The target is a NIPSNAP protein from Actinomycetes: MPRTTQLRTYTIKPEMLDAWLGLWHTEIVPLRRAHGFEIGLAWVDREHSRFVWLIAYDGEDGFAAANARYWNSPERERMPLQPEDYLVGSEVRDVEPA

The starting antibody Fv, with its heavy (HC) and light (LC) chains each numbered sequentially: VH: QVQLVQSGAEVKKPGSSVKVSCKASGGTFNNYKDSWVRQAPGQGLEYLGYIKEEYGKFNYNEKFKGRVTITADKSTSTAYMELSSLRSEDTAVYYCARSILFVKPGEKPSEVWGQGTMVTVSS VL: DVVMTQSPLSLPVTLGQPASISCRSSQSLLHSFGITYLNWFQQRPGQSPRRLIYKVSNRDSGVPDRFSGSGSGTDFTLKISRVEAEDVGVYYCMQVLQGRYTFGQGTKLEIK

Computed backbone of the complex, before any changes:
Amino acid sequence: MPRTTQLRTYTIKPEMLDAWLGLWHTEIVPLRRAHGFEIGLAWVDREHSRFVWLIAYDGEDGFAAANARYWNSPERERMPLQPEDYLVGSEVRDVEPA
Amino acid sequence: QVQLVQSGAEVKKPGSSVKVSCKASGGTFNNYKDSWVRQAPGQGLEYLGYIKEEYGKFNYNEKFKGRVTITADKSTSTAYMELSSLRSEDTAVYYCARSILFVKPGEKPSEVWGQGTMVTVSS
Amino acid sequence: DVVMTQSPLSLPVTLGQPASISCRSSQSLLHSFGITYLNWFQQRPGQSPRRLIYKVSNRDSGVPDRFSGSGSGTDFTLKISRVEAEDVGVYYCMQVLQGRYTFGQGTKLEIK
């Protein structure tokens, strides 16, 4: 399968931004990596409470299958993070190297 | 406003299966959670499970392990709940409910419920 | 499994008077980072359920401000400041802990 790279732009509830950043570093990144995802650069725009990051996957089964396994894993189920408690919006776009 | 319309009442024999549909209209959002709840006659509410179609994430109540399957078809805005190996104890009204996952600042969340589908299991 | 116990199971009230419904969980519902997933639902006679309160104390869209929720840990309360005729029905709490969803057994509110 070809490599899939997604640019993810999240609008975060302002009061939850710092908690989101902590959880992303301590919970999301390690688990995504354990599922074979490559985590690229990430940025925060504090003025607009936005978080932008890159995630990629090049395994034979494809991004969609790997993503479903991540979301349905026991580790993700036990994670004390439901996106709807932090996010007010999510935009996901497939991107290519320029 | 999103509206949820469920399929009609069903009468089933023990050992068979039922598949209840829940069609959403009036909304254009992605990132829904579609939940299923049942209520036996004269009894309280019992949670069956949910699907978050955008992620491919699902969750089932362990009581129904192996008997319940929840799916969704985004192209028709329809969620489904299938319950297999039916018993008389499965006689109940089955409800679907939909909530949006991401609520914009200044807005309050909402959860919309279908009208319910009576499933009667009798020999 | 988490058991949710409501009291009272039957609650006759006089129109215009306050009502209070208790919900107790068999284990703490406090998650890491301080979030508690405790919701309240209303089911009027012959109707589908309706969510009133999410995450302990937040009213859903269209819910009158006479409904309020409070509590922490294992003990939670739904209050109606002034009961109206349209409030007749069965009220359920529901918890979510580690992906498990459990309803209380219900409290039937009636006008006496």
């Amino acid at each position: 399968m070809p490599r899939t790279t997604q640019l993810r732009t999240y609008t975060i509830k302002p009061e939850m931004l710092d908690a989101w950043l902590g959880l992303w570093h301590t919970e999301i990144v390690p688990l995504r990596r354990a599922h074979g995802f490559e985590i690229g650069l990430a940025w925060v725009d504090r003025e607009h409470s936005r978080f932008v990051w890159l995630i990629a996957y090049d395994g034979e089964d494809g991004f969609a299958a790997a993503n479903a396994r991540y979301w349905n894993s026991p580790e993700r189920e036990r994670m004390p993070l439901q996106p709807e408690d932090y996010l007010v919006g999510s935009e996901v776009r497939d991107v290519e190297p320029a | 406003q999103v509206q949820l319309v469920q399929s009609g009442a069903e009468v089933k024999k023990p050992g068979s299966s039922v598949k209840v549909s829940c069609k959403a209209s009036g909304g254009t959002f992605n990132n829904y959670k579609d939940s299923w709840v049942r209520q036996a006659p004269g009894q309280g509410l019992e949670y069956l499970g949910y699907i978050k179609e955008e992620y491919g994430k699902f969750n089932y109540n362990e009581k129904f392990k192996g008997r319940v399957t929840i799916t969704a078809d985004k192209s028709t805005s329809t969620a489904y709940m299938e319950l297999s190996s039916l018993r008389s104890e499965d006689t109940a009204v089955y409800y679907c409910a939909r909530s949006i996952l991401f609520v914009k600042p200044g807005e309050k969340p909402s959860e919309v419920w279908g009208q319910g589908t009576m499933v009667t299991v009798s020999s | 499994d988490v058991v949710m116990t409501q009291s009272p199971l039957s609650l006759p009230v006089t129109l215009g008077q306050p009502a209070s419904i208790s919900c107790r969980s068999s284990q703490s519902l406090l998650h890491s980072f301080g979030i508690t997933y405790l919701n309240w639902f209303q089911q009027r006679p012959g109707q589908s359920p309706r969510r009133l309160i999410y995450k302990v104390s937040n009213r859903d869209s269209g819910v009158p401000d006479r409904f309020s929720g409070s509590g922490s840990g294992t003990d939670f309360t739904l209050k109606i400041s002034r009961v109206e005729a349209e409030d007749v029905g069965v009220y359920y709490c529901m918890q979510v802990l580690q992906g498990r969803y459990t309803f209380g057994q219900g409290t039937k509110l009636e006008i006496k």

All structures and outcomes here are a model's predictions, plausible but not measured.

Round 1 puts aspartate in place of LC Phe33, and the predicted grip on the target neither tightens nor loosens. The phenyl ring rests against target Leu23 and Pro80. Aspartate keeps only Pro80 and sits near the like charge of target Asp85, while LC Tyr37 loses some packing. The contacts don't explain why this costs so little. The parent sequence stays as it is.

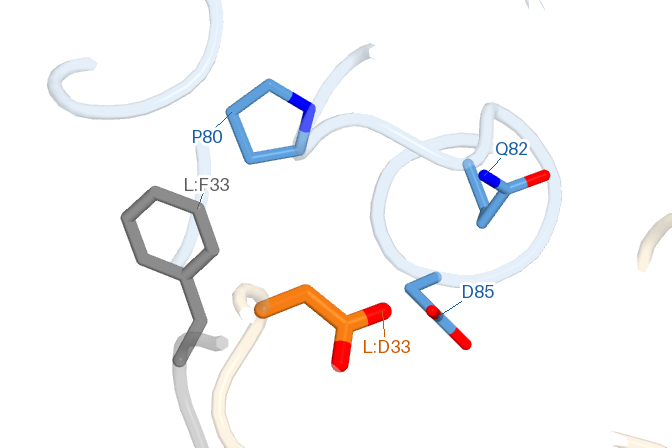
Aspartate (orange) in place of LC Phe33 (gray, overlaid on the new pose), with target Pro80, Gln82 and Asp85 in blue. Here and below, any dashes link polar atoms that lie close in one sampled model; only those that persist from model to model count as bonds in the text.

Round 2 has serine in place of HC Lys52 and tyrosine in place of LC Phe33. What follows for predicted binding is severe impairment. Serine gives up the lysine's salt bridge to target Glu84, and tyrosine holds target Leu23 but not Pro80. The bridge from HC Lys57 to target Glu77 goes too. The lost charge pairs are a likely cause, though neither mutation is tested alone.

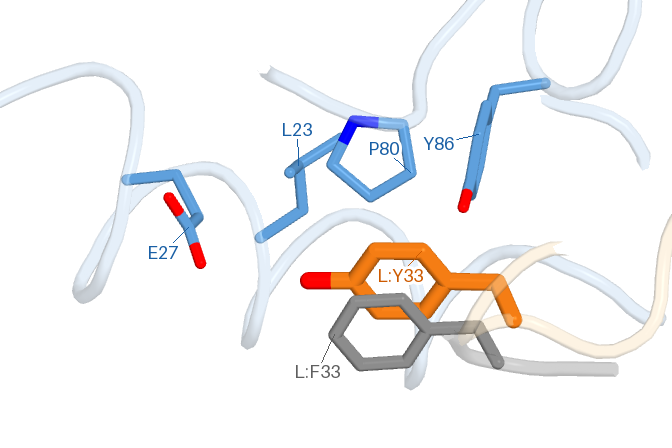
Tyrosine in place of LC Phe33, with target Leu23, Glu27, Pro80 and Tyr86.

In round 3, tryptophan in place of HC Val103 appears neutral in the model. Both side chains only graze target Val88, so the extra bulk in CDR-H3 seems to find nothing to fill. Valine stays.

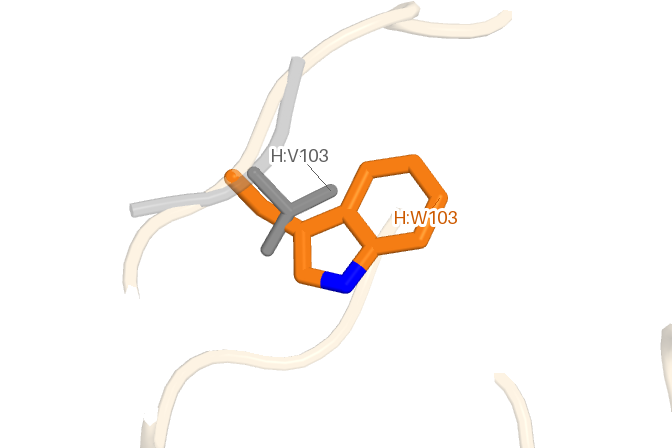
Tryptophan in place of HC Val103, with no target residue near enough to draw.

Round 4 brings asparagine in place of HC Lys52 and threonine in place of LC Lys55, and the modelled grip loosens. The lysines pair with target Glu84 and Asp85 respectively, and neither shorter, neutral replacement keeps a steady contact. New contacts elsewhere, including a hydrogen bond from HC Lys33 to target Gln82, apparently don't make up for two salt bridges.

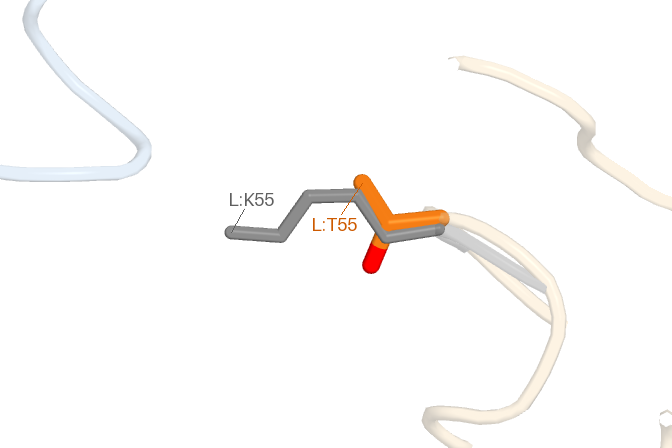
Threonine in place of LC Lys55, with the old binder overlaid on the new pose and no target residue near enough to draw.

Round 5 uses glutamate in place of HC Lys52 and glutamine in place of HC Asn59. The computed result is a large loss of binding. The bridge to target Glu84 disappears, and an acid here may well repel it. Target Glu77 loses both its hydrogen bond from HC 59 and its bridge to HC Lys57, and LC Phe33 comes off target Leu23 and Pro80.

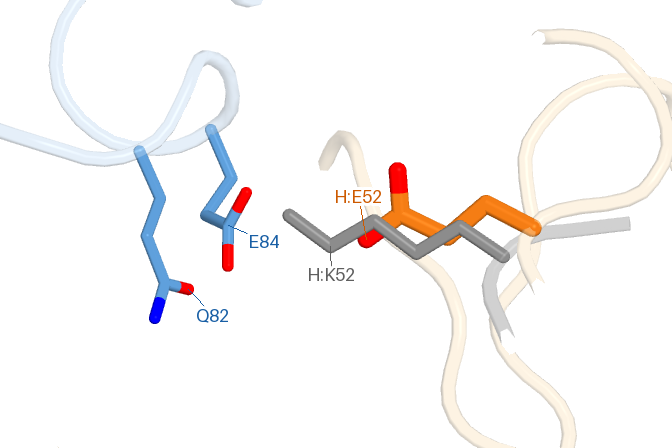
Glutamate in place of HC Lys52, with target Gln82 and Glu84.

In round 6, phenylalanine in place of LC Ile35 appears to boost predicted binding. Isoleucine at this CDR-L1 position lies against target Asp85 alone, whereas phenylalanine also reaches Met16 and Tyr86. Methionine and tyrosine are good partners for an aromatic ring, so the gain probably comes from burying more nonpolar surface. The mutation joins the parent sequence.

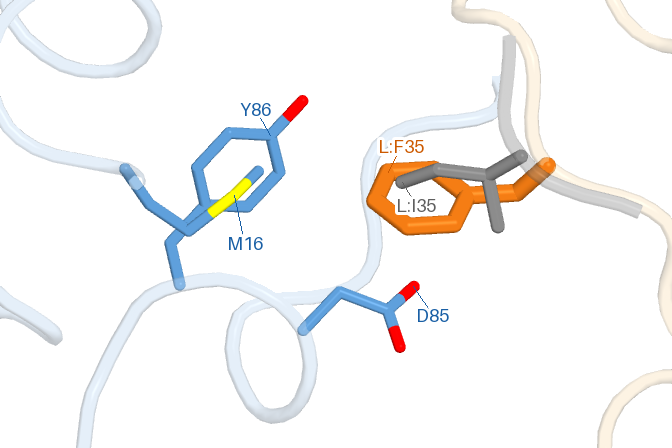
Phenylalanine in place of LC Ile35, with target Met16, Asp85 and Tyr86.

Round 7 tries leucine in place of HC Phe58, and the expected grip is about the same. The ring's packing against target Asn72 goes, but the backbone hydrogen bond to that residue survives, suggesting that the main chain matters more here. The mutation is not kept.

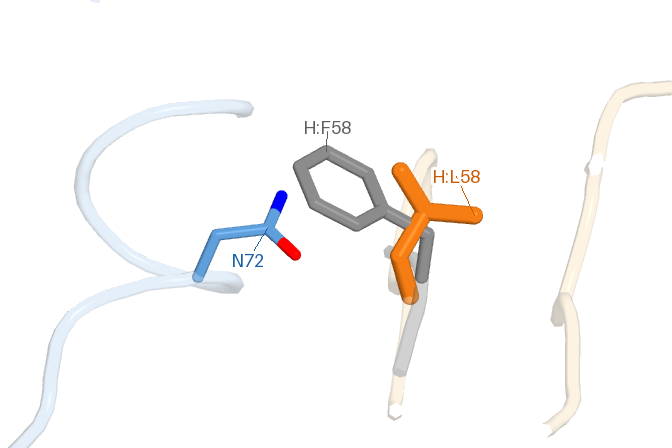
Leucine in place of HC Phe58, with target Asn72.

Round 8 puts arginine in place of LC Lys55, and what follows is weaker predicted binding. Arginine still bridges to target Asp85 and still sits near the like charge of target Lys13, but LC Phe35 loses touch with target Tyr86. The larger guanidinium group may disturb that packing, so positive charge alone seems insufficient at this CDR-L2 position.

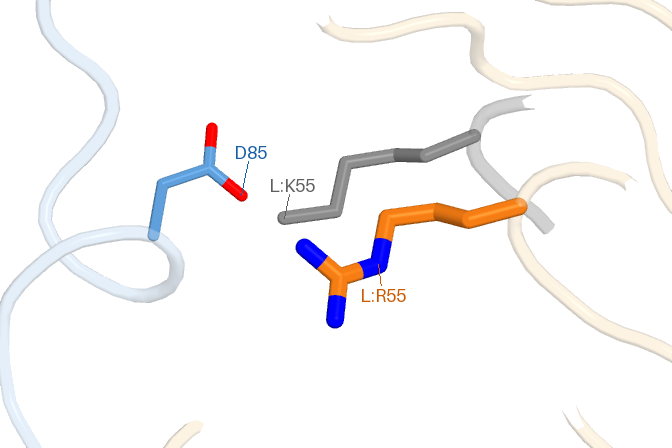
Arginine in place of LC Lys55, with target Asp85.

In round 9, histidine in place of HC Gly56 and serine in place of HC Phe58 together appear neutral for modelled binding. Both CDR-H2 positions keep their backbone hydrogen bonds to target Asn72, which fits the tolerance seen with leucine. Neither mutation is carried forward.

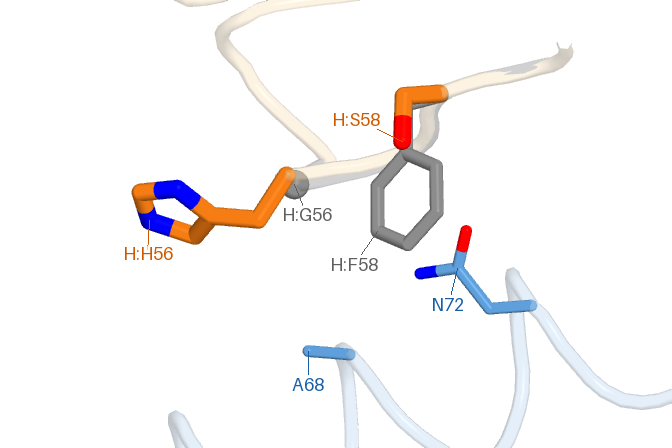
Histidine in place of HC Gly56 and serine in place of HC Phe58, with target Ala68 and Asn72.

Round 10 has tyrosine in place of HC Asn31, and the predicted grip tightens. Asparagine in CDR-H1 only brushes Ser90, on a target strand. Tyrosine both lies against it and hydrogen-bonds to it, presumably thanks to its longer reach and broad ring. It enters the parent sequence.

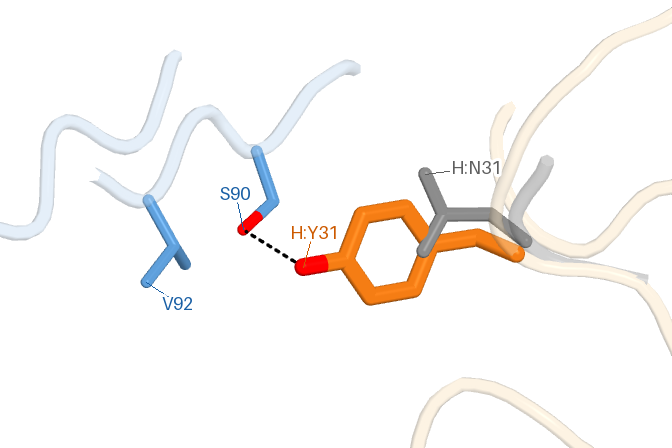
Tyrosine in place of HC Asn31, with target Ser90 and Val92.

Round 11 brings histidine in place of HC Tyr31 and proline in place of LC Tyr37. The computed consequence is impaired binding. Histidine still rests on target Ser90 and bonds to its backbone. Proline loses the tyrosine's hydrogen bond and packing with target Asp85, and LC Phe33 and Phe35 shed contacts as well. That hints at a disturbed CDR-L1, though the two mutations aren't separated.

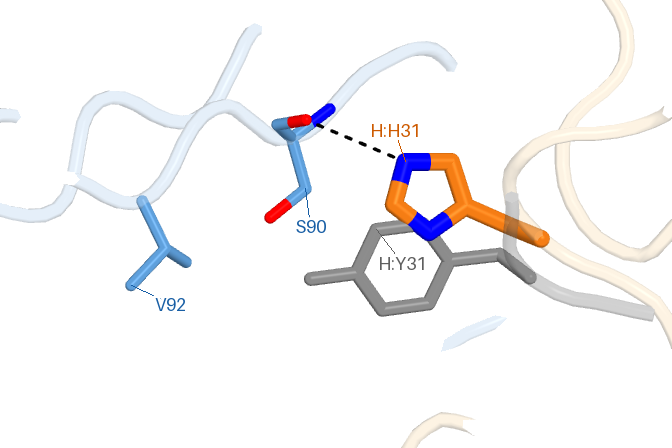
Histidine in place of HC Tyr31, with target Ser90 and Val92.

In round 12, proline in place of HC Glu53 and arginine in place of LC Ser32 appear to strengthen binding in the model. Where serine merely skims target Pro80, arginine lies along it and forms a salt bridge with Glu27 on a target helix. HC 53 has no steady target contact before or after, while HC Lys57 picks up packing against target Asn72. The new bridge is the most visible explanation, but proline could also help by stiffening CDR-H2 or removing an acid. Both join the parent sequence.

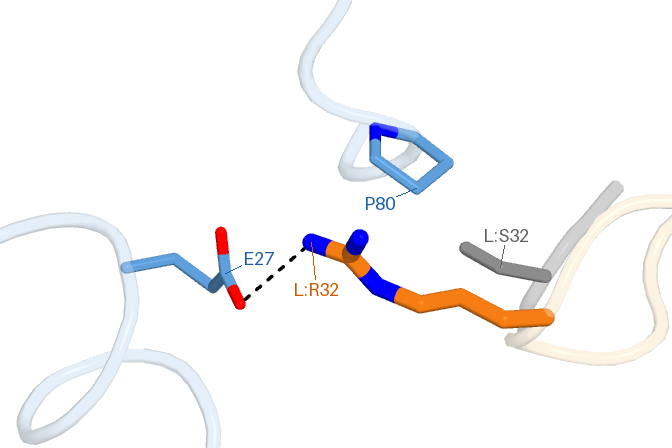
Arginine in place of LC Ser32, with target Glu27 and Pro80.

Round 13 uses glutamine in place of HC Tyr31 and asparagine in place of LC Arg32, and the predicted grip loosens sharply. Glutamine hardly reaches target Ser90, and asparagine holds neither target Glu27 nor Pro80. Losing an anchor on each chain at once may explain the size of the drop.

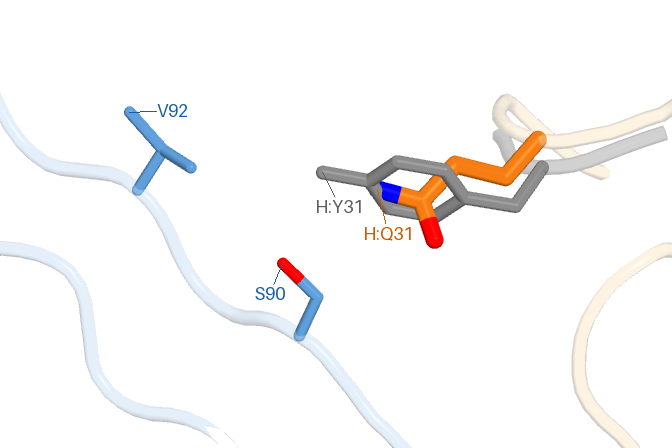
Glutamine in place of HC Tyr31, with target Ser90 and Val92.

Round 14 tries histidine in place of HC Tyr55, and the expected effect is poorer binding. The smaller, more polar ring still meets target Trp71, though perhaps less snugly. HC Tyr31 also moves from target Ser90 to Pro83 and Glu84, so part of the cost may be indirect.

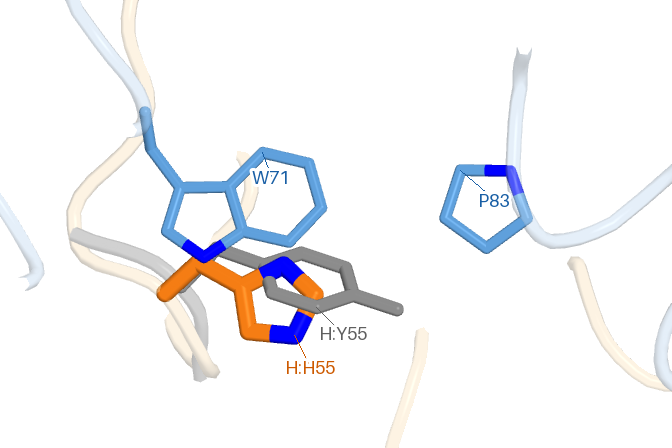
Histidine in place of HC Tyr55, with target Trp71 and Pro83.

In round 15, glutamate in place of LC Gln98 appears to leave predicted binding about unchanged. Either residue in CDR-L3 makes only glancing contact with target Glu77, probably too little for the like charges to matter. Glutamine stays.

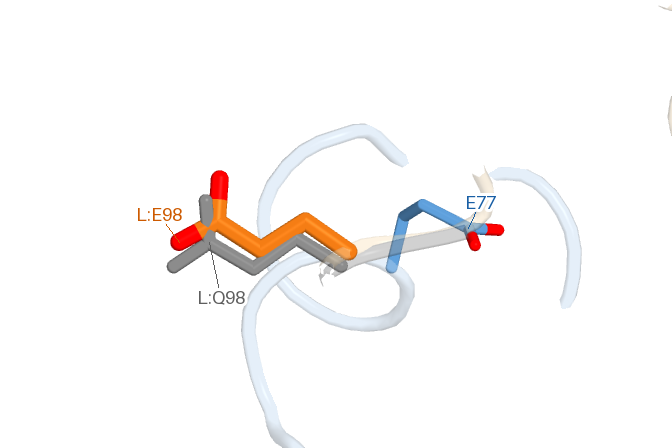
Glutamate in place of LC Gln98, with target Glu77.

The best design carries HC Tyr31, HC Pro53, LC Arg32 and LC Phe35. It has a confidently modelled interface and is predicted to bind far better than the start: VH: QVQLVQSGAEVKKPGSSVKVSCKASGGTFNYYKDSWVRQAPGQGLEYLGYIKPEYGKFNYNEKFKGRVTITADKSTSTAYMELSSLRSEDTAVYYCARSILFVKPGEKPSEVWGQGTMVTVSS VL: DVVMTQSPLSLPVTLGQPASISCRSSQSLLHRFGFTYLNWFQQRPGQSPRRLIYKVSNRDSGVPDRFSGSGSGTDFTLKISRVEAEDVGVYYCMQVLQGRYTFGQGTKLEIK

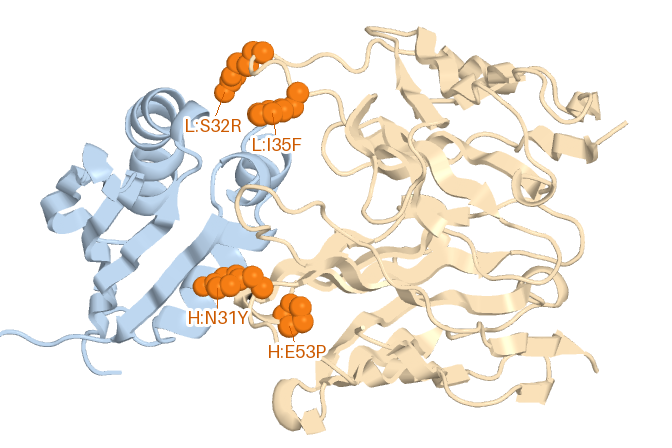
The whole final complex, with the target in pale blue, the binder in pale orange and the mutated side chains as orange spheres.

The predictions favor a binder that meets this target's acids with positive charge: HC Lys52 at Glu84, HC Lys57 at Glu77, LC Lys55 at Asp85 and LC Arg32 at Glu27. Around those pairs they favor aromatic rings, with LC Phe35 against target Met16 and Tyr86, HC Tyr31 on Ser90, HC Tyr55 on Trp71 and LC Tyr37 bonded to Asp85. HC Phe102 covers much of the target stretch from Pro83 to Ser90, although no round tests it.

HC 56, 58 and 103 and LC 98 tolerate the mutations tried but gain nothing. The model argues against arginine at LC 55 and histidine at HC 55. On the evidence of paired mutations, it also disfavors replacing HC Lys52, putting proline at LC 37, and trading the long basic side chains at LC 32 and 55 for short neutral ones.